# Substitutions in an antibody Fv against an RCK N-terminal domain-containing protein

The target is the RCK N-terminal domain-containing protein of Campylobacter sputorum.

Target sequence: MQIIGDRLINYEPLTYTKNPSNLHEHIVFDYDEKNIQLALNSNLKFSLIVNDSYEAIMANALGAKFIIIKNENIIHEIQNLATYYLFDSKIAMIVNDKNDILRAIKLRIDAVIYRRAIKNGNF

Starting Fv, numbered sequentially along each chain: VH: EVQLLESGGGLVQPGGSLRLSCAASGFTFSKYAMSWVRQAPGKGLEWVSAILAKGFVAYYADSVKGRFTISRDNSKNTLYLQMNSLRAEDTAVYYCARESLFAPVAFDLWGRGTLVTVSS VL: QSVLTQPPSVSAAPGQKVTISCSGSSSIGEISFASWYQQLPGTAPKLLIYDNSKRPSGIPDRFSGSKSGTSATLGITGLQTGDEADYYCGTADFDLSVHVFGGGTKLTVL

Folding the sequences together gives this model.
């Protein structure tokens, strides 16, 4: 399990945005085809917040670094897809504390991202 | 036109070998996971094998594991099934099936099938 | 031995409704991604329903799908004689890394 934003582990900051741009090394946005196209055309490093299995599959195919899932009820089915289809993208959960990490371990999530690692987002 | 066309079926003796081919056209073959699905005469559908889009990972039904090998050549838009140690229970129509990009575990395109008969 | 159990046959008159069940064995657990296929006599299967309830383009809305726990259901309303076919449910067993089909249901339109 990869850990992003721990105080003891070096990490690249992520920036939440509604408008992809090259001002940031690693952008995070909600799944949106227009913004994905802008990110791809500008060769930006991006991660996507997804709401269902379709968006997760497309996010992996489009080269997202992290597939971020806020709704824990769908994590198991998306993780099954990621394992079976060998996603290059990592399935990620936003966490605040140690209890959230223990929950992520039980869900067999690929990565946890501390909220503090994501700029401009109110998660 | 978007198509899958199977070939290579025929009559073979028990213990024999046969290689099936499936020619894909009208879509970007290298983006899709592919499967073989068989149907014995008068019976239901039985999934046989799948191969992921890049061709490095394959999955098999227990009934064919160790005897059948799925492969693909993305430069030729072709899926293959090498069938060794054939048995009478392998007699079936073999379908080539494409897995949907946005509907996992669903087969949205099928060929017309090729008949394999295993008989002495 | 199918891990997905379907009734062997169902029948109804033209214009009526019919449902076809697909029940997972206890070993398969919850069905996550159910699909349904129509096979007309002498033809290859055709996808009717994917992702439990979604229709591919070109499939009329009188075909419907639903899922509850370990069961999936295909509904057909406004039954037509051209609907006479075999119907299969399908899903994956992700623990075993395999796809599975139900045993099939023969629909007769009387």
């Amino acid at each position: 399990m990869q850990i992003i934003g721990d105080r003891l582990i070096n990490y690249e900051p992520l920036t939440y945005t509604k408008n992809p741009s090259n001002l940031h090394e690693h952008i995070v946005f909600d799944y949106d085809e227009k913004n994905i196209q802008l990110a791809l055309n500008s060769n930006l490093k991006f991660s996507l917040i997804v709401n269902d299995s379709y968006e997760a599959i497309m996010a992996n195919a489009l080269g997202a670094k992290f597939i971020i899932i806020k709704n824990e009820n769908i994590i198991h089915e998306i993780q099954n897809l990621a394992t079976y289809y060998l996603f290059d993208s990592k399935i990620a959960m936003i966490v605040n504390d140690k209890n959230d990490i223990l929950r992520a371990i039980k869900l067999r999530i690929d990565a946890v991202i501390y909220r503090r690692a994501i700029k401009n987002g109110n998660f | 036109e978007v198509q899958l066309l199977e070939s290579g079926g025929g009559l073979v003796q028990p213990g024999g070998s046969l290689r099936l081919s499936c020619a894909a056209s009208g879509f970007t073959f290298s983006k899709y996971a592919m499967s073989w699905v068989r149907q014995a005469p008068g019976k239901g559908l039985e999934w046989v094998s799948a191969i992921l889009a890049k061709g490095f990972v394959a999955y098999y039904a227990d009934s064919v594991k160790g005897r059948f090998t799925i492969s693909r050549d993305n430069s030729k838009n072709t899926l293959y099934l090498q069938m060794n140690s054939l048995r009478a229970e392998d007699t079936a129509v073999y379908y080539c099936a494409r897995e949907s990009l946005f509907a996992p575990v669903a087969f949205d395109l099928w060929g017309r099938g090729t008949l394999v008969t295993v008989s002495s | 031995q199918s891990v997905l159990t379907q009734p062997p046959s169902v029948s109804a008159a033209p214009g009526q409704k019919v449902t076809i069940s697909c029940s997972g064995s206890s070993s398969i657990g919850e069905i996550s991604f159910a699909s349904w296929y129509q096979q007309l006599p002498g033809t290859a299967p055709k996808l009717l329903i994917y992702d439990n309830s979604k229709r591919p383009s070109g499939i009329p809305d009188r075909f419907s799908g639903s899922k509850s726990g370990t069961s999936a259901t295909l509904g057909i309303t406004g039954l037509q004689t051209g609907d006479e076919a075999d119907y299969y449910c399908g899903t994956a067993d992700f623990d075993l890394s395999v796809h599975v089909f139900g045993g099939g249901t023969k629909l007769t339109v009387l």

All structures and changes in binding described here are computational predictions, unconfirmed by measurement.

## Step 1: heavy Val105Phe

Heavy Val105, in CDR-H3, hydrogen-bonds through its backbone to target Tyr85. Replacing it with phenylalanine is expected to hurt, so the starting Fv remains the working design. The ring packs against target Tyr84, but the hydrogen bond disappears and light Phe94 loses target Leu81, suggesting that the bulk displaces its surroundings here.

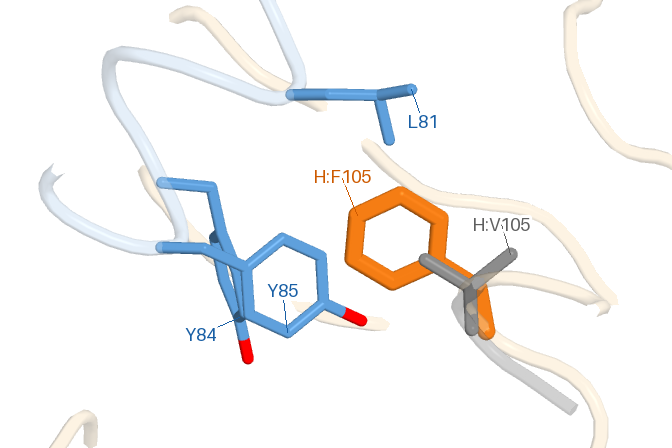
Heavy Val105Phe, with the old side chain gray, the new one orange, and target Leu81, Tyr84 and Tyr85 blue. Dashes in these pictures mark polar contacts in a single prediction; the discussion ignores those that don't recur across predictions.

## Step 2: light Ala92Ile

Light Ala92, in CDR-L3, makes no stable target contact. The isoleucine variant outperforms in silico and becomes the working design. Its longer side chain reaches target Tyr84, probably adding enough hydrophobic packing to outweigh a lost contact between heavy Pro104 and target Leu81.

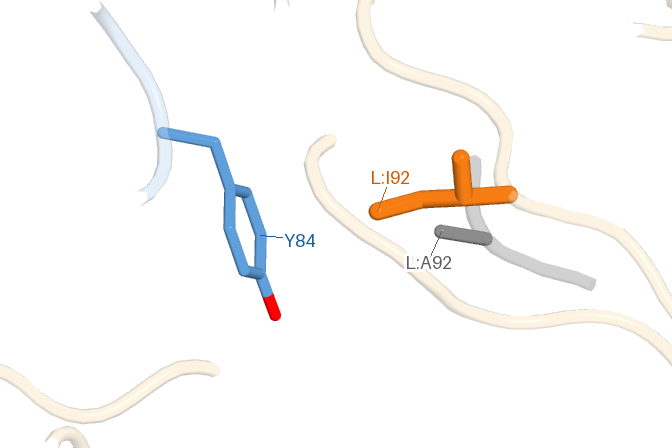
Light Ala92Ile beside target Tyr84.

## Step 3: light Phe33Tyr

Light Phe33, in CDR-L1, rests against target Ser53, Glu77 and Leu81. Tyrosine is predicted to be deleterious and is not kept. It hydrogen-bonds to target Ser53 and Glu77, but these bonds may not repay the cost of removing water from its hydroxyl.

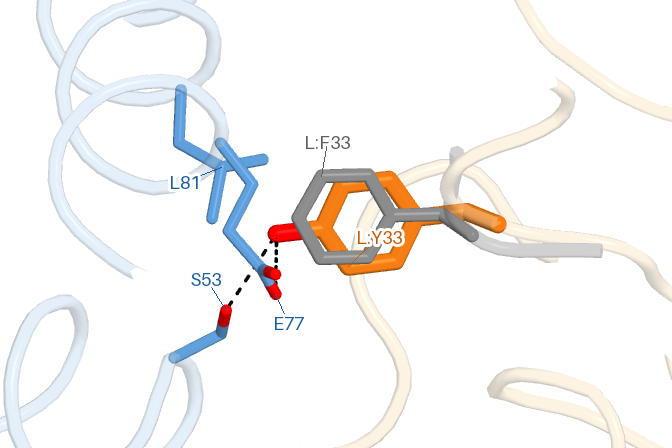
Light Phe33Tyr with target Ser53, Glu77 and Leu81.

## Step 4: heavy Ser100Asp

Heavy Ser100, in CDR-H3, has no persistent contact with the target. Aspartate is expected to help and is carried forward. It makes no steady contact either, but heavy Phe102, Pro104 and Val105 gain packing against target Ile57, Leu81 and Tyr85, respectively, while heavy Glu99 and Pro104 lose theirs against Tyr85. The effect is probably indirect, through the loop's conformation.

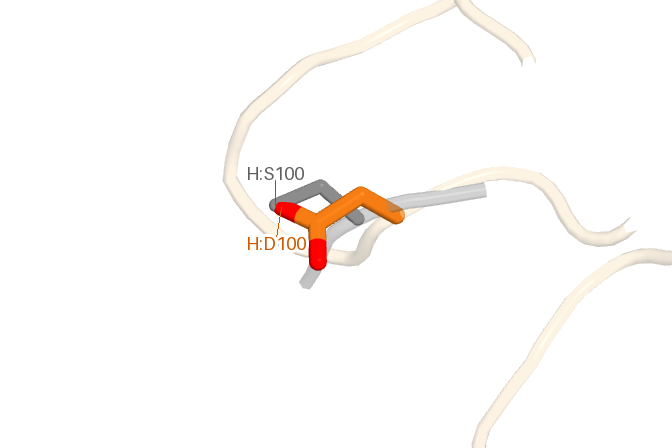
Heavy Ser100Asp, with no target residue near enough to draw.

## Step 5: light Ser32Tyr

Light Ser32, in CDR-L1, only grazes target Glu77. Tyrosine underperforms in silico and is dropped. It lies against target His76 and Glu77 and hydrogen-bonds to the histidine. However, heavy Phe102 and Val105 lose packing against target Ile57 and Tyr85, which may cost more than the new contacts provide.

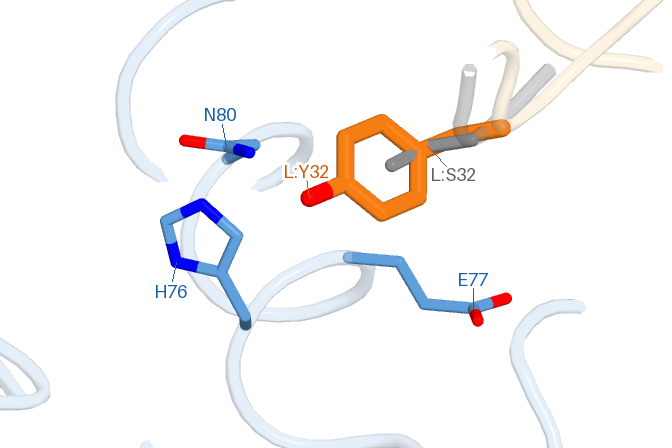
Light Ser32Tyr with target His76, Glu77 and Asn80.

## Step 6: light Phe33Lys

Light Phe33 now contacts target Glu77 and Leu81. Lysine is predicted to be strongly deleterious and is discarded. The complex cannot be modelled reliably, so the new contacts are unknown. A positive charge near target Glu77 apparently cannot replace the nonpolar ring.

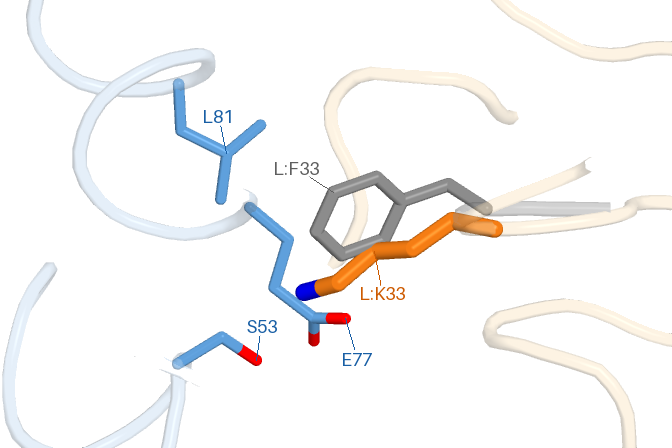
Light Phe33Lys overlaid on the working design's pose, with target Ser53, Glu77 and Leu81.

## Step 7: heavy Leu52Asn, Val105Leu and Asp108Gly

Heavy Leu52, in CDR-H2, sits against target Tyr85 and Leu86. Heavy Val105 contacts Tyr85 through packing and a backbone hydrogen bond, while heavy Asp108, in CDR-H3, has no stable target partner. Together, the substitutions are expected to hurt severely, and none is kept. No reliable binding geometry emerges, and this step alone cannot separate their effects.

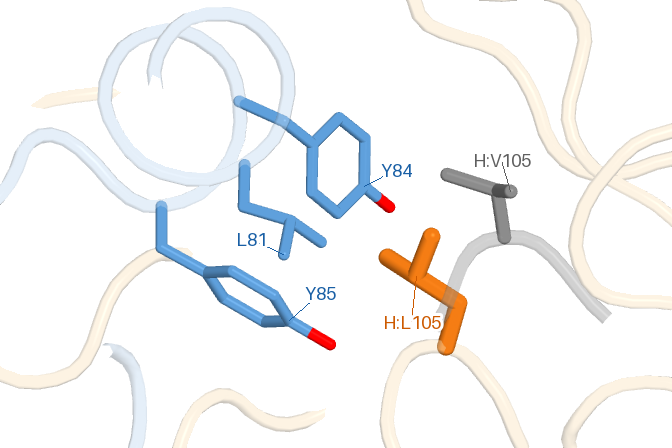
Heavy Val105Leu with target Leu81, Tyr84 and Tyr85.

## Step 8: heavy Leu52Asn

Heavy Leu52, packed against target Tyr85 and Leu86, now changes alone. Asparagine underperforms in silico, though less severely than the triple substitution, and is not retained. It only brushes target Leu86, and heavy Tyr59 loses its hydrogen bond to the target Tyr84 backbone, although heavy Leu101 gains contact with Tyr85. A polar amide seems poorly suited to this hydrophobic patch.

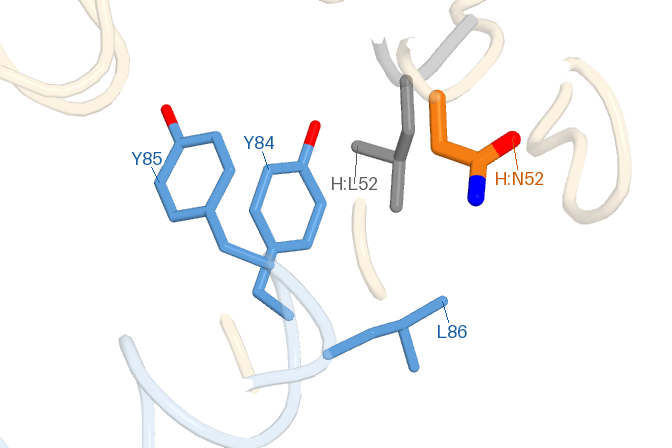
Heavy Leu52Asn with target Tyr84, Tyr85 and Leu86.

## Step 9: heavy Val57Lys

Heavy Val57, in CDR-H2, touches target Leu86. Lysine is predicted to be neutral, and the working design keeps valine. The contact survives, plausibly through lysine's aliphatic stem. Gains nearby, including a salt bridge from heavy Lys54 to target Asp88, come with lost packing between heavy Val105 and target Tyr85.

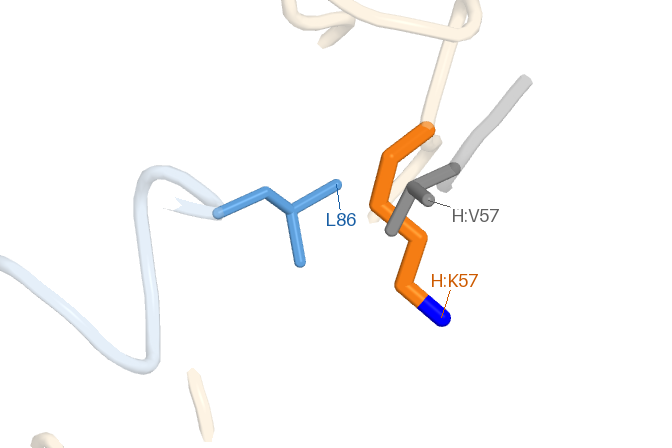
Heavy Val57Lys beside target Leu86.

## Step 10: light Phe33Asn

Asparagine replaces the light Phe33 ring that covers target Glu77 and Leu81. The variant underperforms by a wide margin in silico and is set aside. It yields no dependable model of the complex. Tyrosine, lysine and asparagine are all more polar than phenylalanine, suggesting that this site prefers a nonpolar ring.

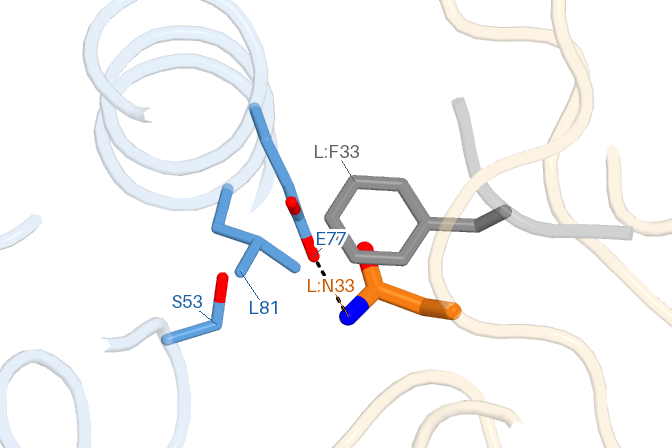
Light Phe33Asn with target Ser53, Glu77 and Leu81.

## Step 11: light Phe94Leu

Light Phe94, in CDR-L3, lies against target Asn80, Leu81 and Tyr84. Leucine is expected to hurt greatly, so phenylalanine stays. Leucine reaches the same residues, and only the contact between heavy Phe102 and target Ile57 is lost. The contacts do not explain so large an effect.

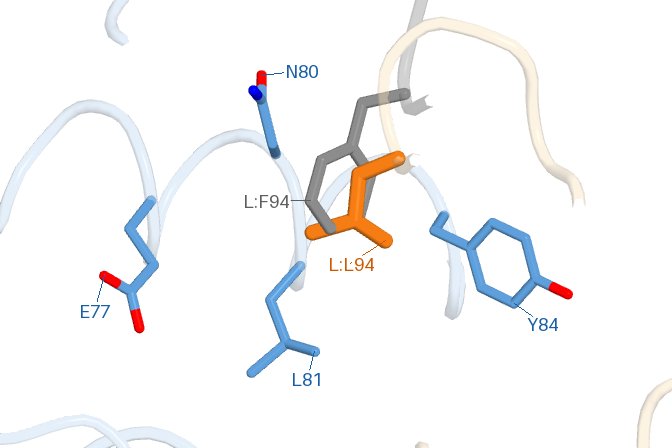
Light Phe94Leu with target Glu77, Asn80, Leu81 and Tyr84.

## Step 12: heavy Ala33Asn, Gly55Arg and Val105Phe

Heavy Ala33, in CDR-H1, grazes target Tyr85, and heavy Gly55, in CDR-H2, has no steady contact. Heavy Val105 packs against Tyr85 and hydrogen-bonds to it through the backbone. The combination is predicted to be beneficial and becomes the working design.

Heavy Phe105 contacts target Leu81, Tyr84 and Tyr85, this time preserving the hydrogen bond. Heavy Asn33 and Arg55 only skim target Tyr85 and Leu86, respectively. Heavy Lys54 gains packing and a hydrogen bond at target Leu86, plus a salt bridge to Asp88, while light Phe94 loses target Leu81 and Tyr84. The contrast with step 1 suggests that the fit of heavy Phe105 depends on earlier or accompanying substitutions, but no single change can be credited.

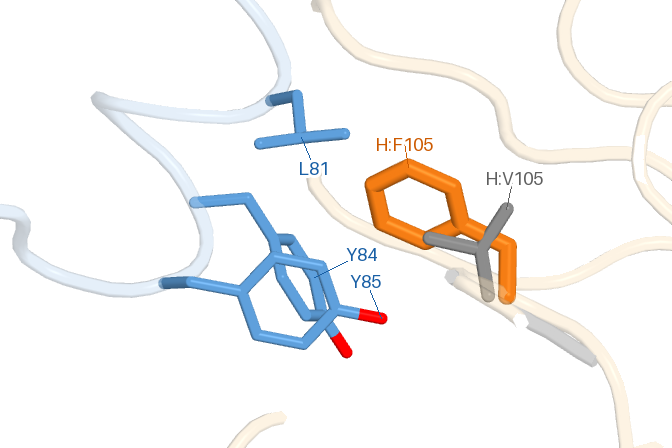
Heavy Val105Phe with target Leu81, Tyr84 and Tyr85.

## Step 13: heavy Phe102Leu, light Ser32Tyr and light Asn52Tyr

Heavy Phe102, in CDR-H3, covers target Tyr54, Ile57 and Met58. Light Ser32 now touches and hydrogen-bonds to target Glu77, while light Asn52, in CDR-L2, lacks a stable contact. The set is predicted to be neutral and is not adopted.

Heavy Leu102 retains only target Tyr54. Light Tyr32 again engages target His76 and Glu77, and light Tyr52 brushes Glu77. That glutamate loses both a salt bridge with light Lys67 and an unfavorable proximity to light Glu30. Gains and losses may cancel.

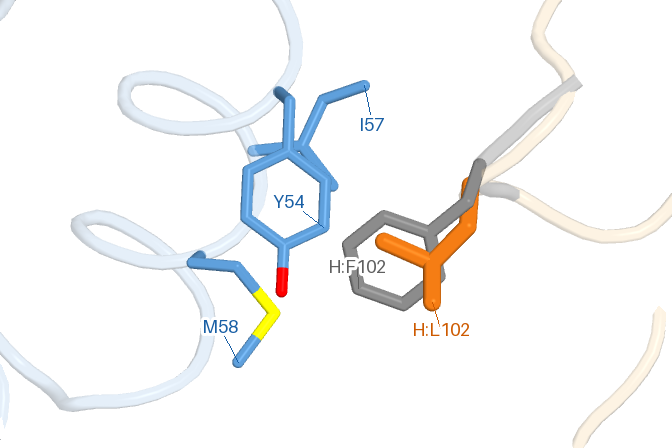
Heavy Phe102Leu with target Tyr54, Ile57 and Met58.

## Step 14: heavy Phe102Asn

Asparagine replaces heavy Phe102 at the patch formed by target Tyr54, Ile57 and Met58. The substitution is predicted to be strongly deleterious and is rejected. Only a marginal contact with Met58 remains, and light Asp51 loses its hydrogen bond to target Ser53. The amide is probably too small and polar for this surface.

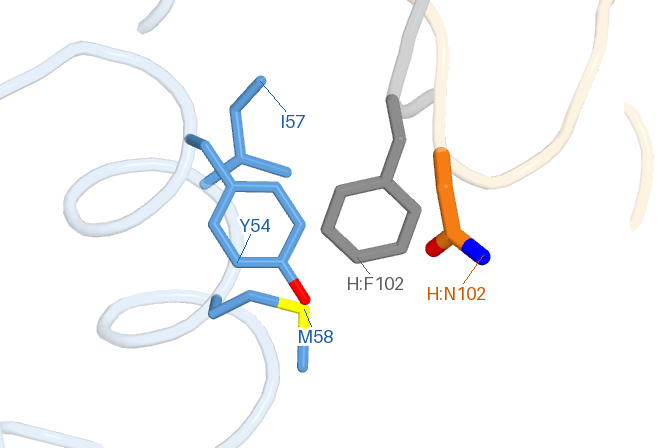
Heavy Phe102Asn with target Tyr54, Ile57 and Met58.

## Step 15: heavy Glu99Tyr, light Glu30Asn and light Ile31Trp

Heavy Glu99, in CDR-H3, packs against and hydrogen-bonds to target Tyr85. In CDR-L1, light Glu30 sits near the like-charged target Glu77, which light Ile31 grazes. The variant underperforms markedly in silico and is not kept.

Heavy Tyr99 scarcely reaches target Tyr84 and Tyr85, and neither new light residue holds a contact. Heavy Pro104 also loses target Tyr85, and light Asp51 loses target Ser53. These losses may outweigh any relief of charge repulsion, though no substitution is isolated.

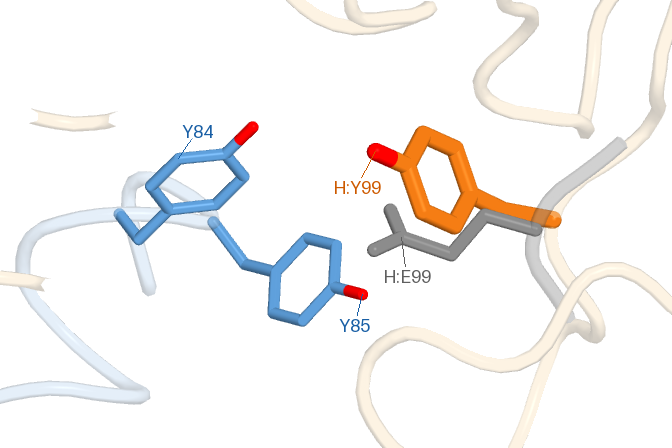
Heavy Glu99Tyr with target Tyr84 and Tyr85.

## The final design

The best design comes from step 12 and far outperforms the starting Fv in silico. It carries light Ala92Ile with heavy Ala33Asn, Gly55Arg, Ser100Asp and Val105Phe.

Final sequence: VH: EVQLLESGGGLVQPGGSLRLSCAASGFTFSKYNMSWVRQAPGKGLEWVSAILAKRFVAYYADSVKGRFTISRDNSKNTLYLQMNSLRAEDTAVYYCAREDLFAPFAFDLWGRGTLVTVSS VL: QSVLTQPPSVSAAPGQKVTISCSGSSSIGEISFASWYQQLPGTAPKLLIYDNSKRPSGIPDRFSGSKSGTSATLGITGLQTGDEADYYCGTIDFDLSVHVFGGGTKLTVL

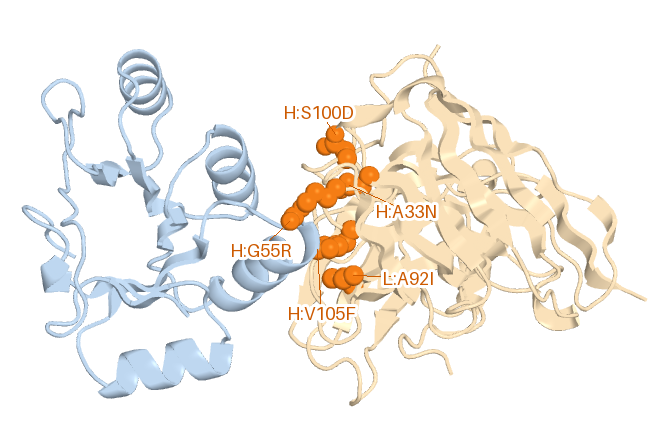
The final complex, with the target pale blue, the binder pale orange and the side chains that differ from the start as orange spheres.

## What the predictions favor

The predictions favor hydrophobic coverage of two target patches. Target Tyr54, Ile57 and Met58 suit a large nonpolar side chain at heavy 102. Target Leu81, Tyr84, Tyr85 and Leu86 are covered by heavy Leu52, Pro104 and Phe105 with light Phe33 and Ile92. Phenylalanine is also preferred over leucine at light 94, and aspartate over serine at heavy 100, while heavy 57 tolerates lysine.

Polar contacts complete the modelled interface. Heavy Glu99 and the heavy 105 backbone bond to target Tyr85, heavy Tyr59 and light His99 bond to target Tyr84, and heavy Lys54 pairs with target Asp88.

The predictions disfavor more polar residues at light 33 and asparagine at heavy 52 or 102. They also caution against bulk that gains contacts at the expense of existing ones: phenylalanine at heavy 105 is favored only alongside other substitutions, in a design that keeps its backbone hydrogen bond.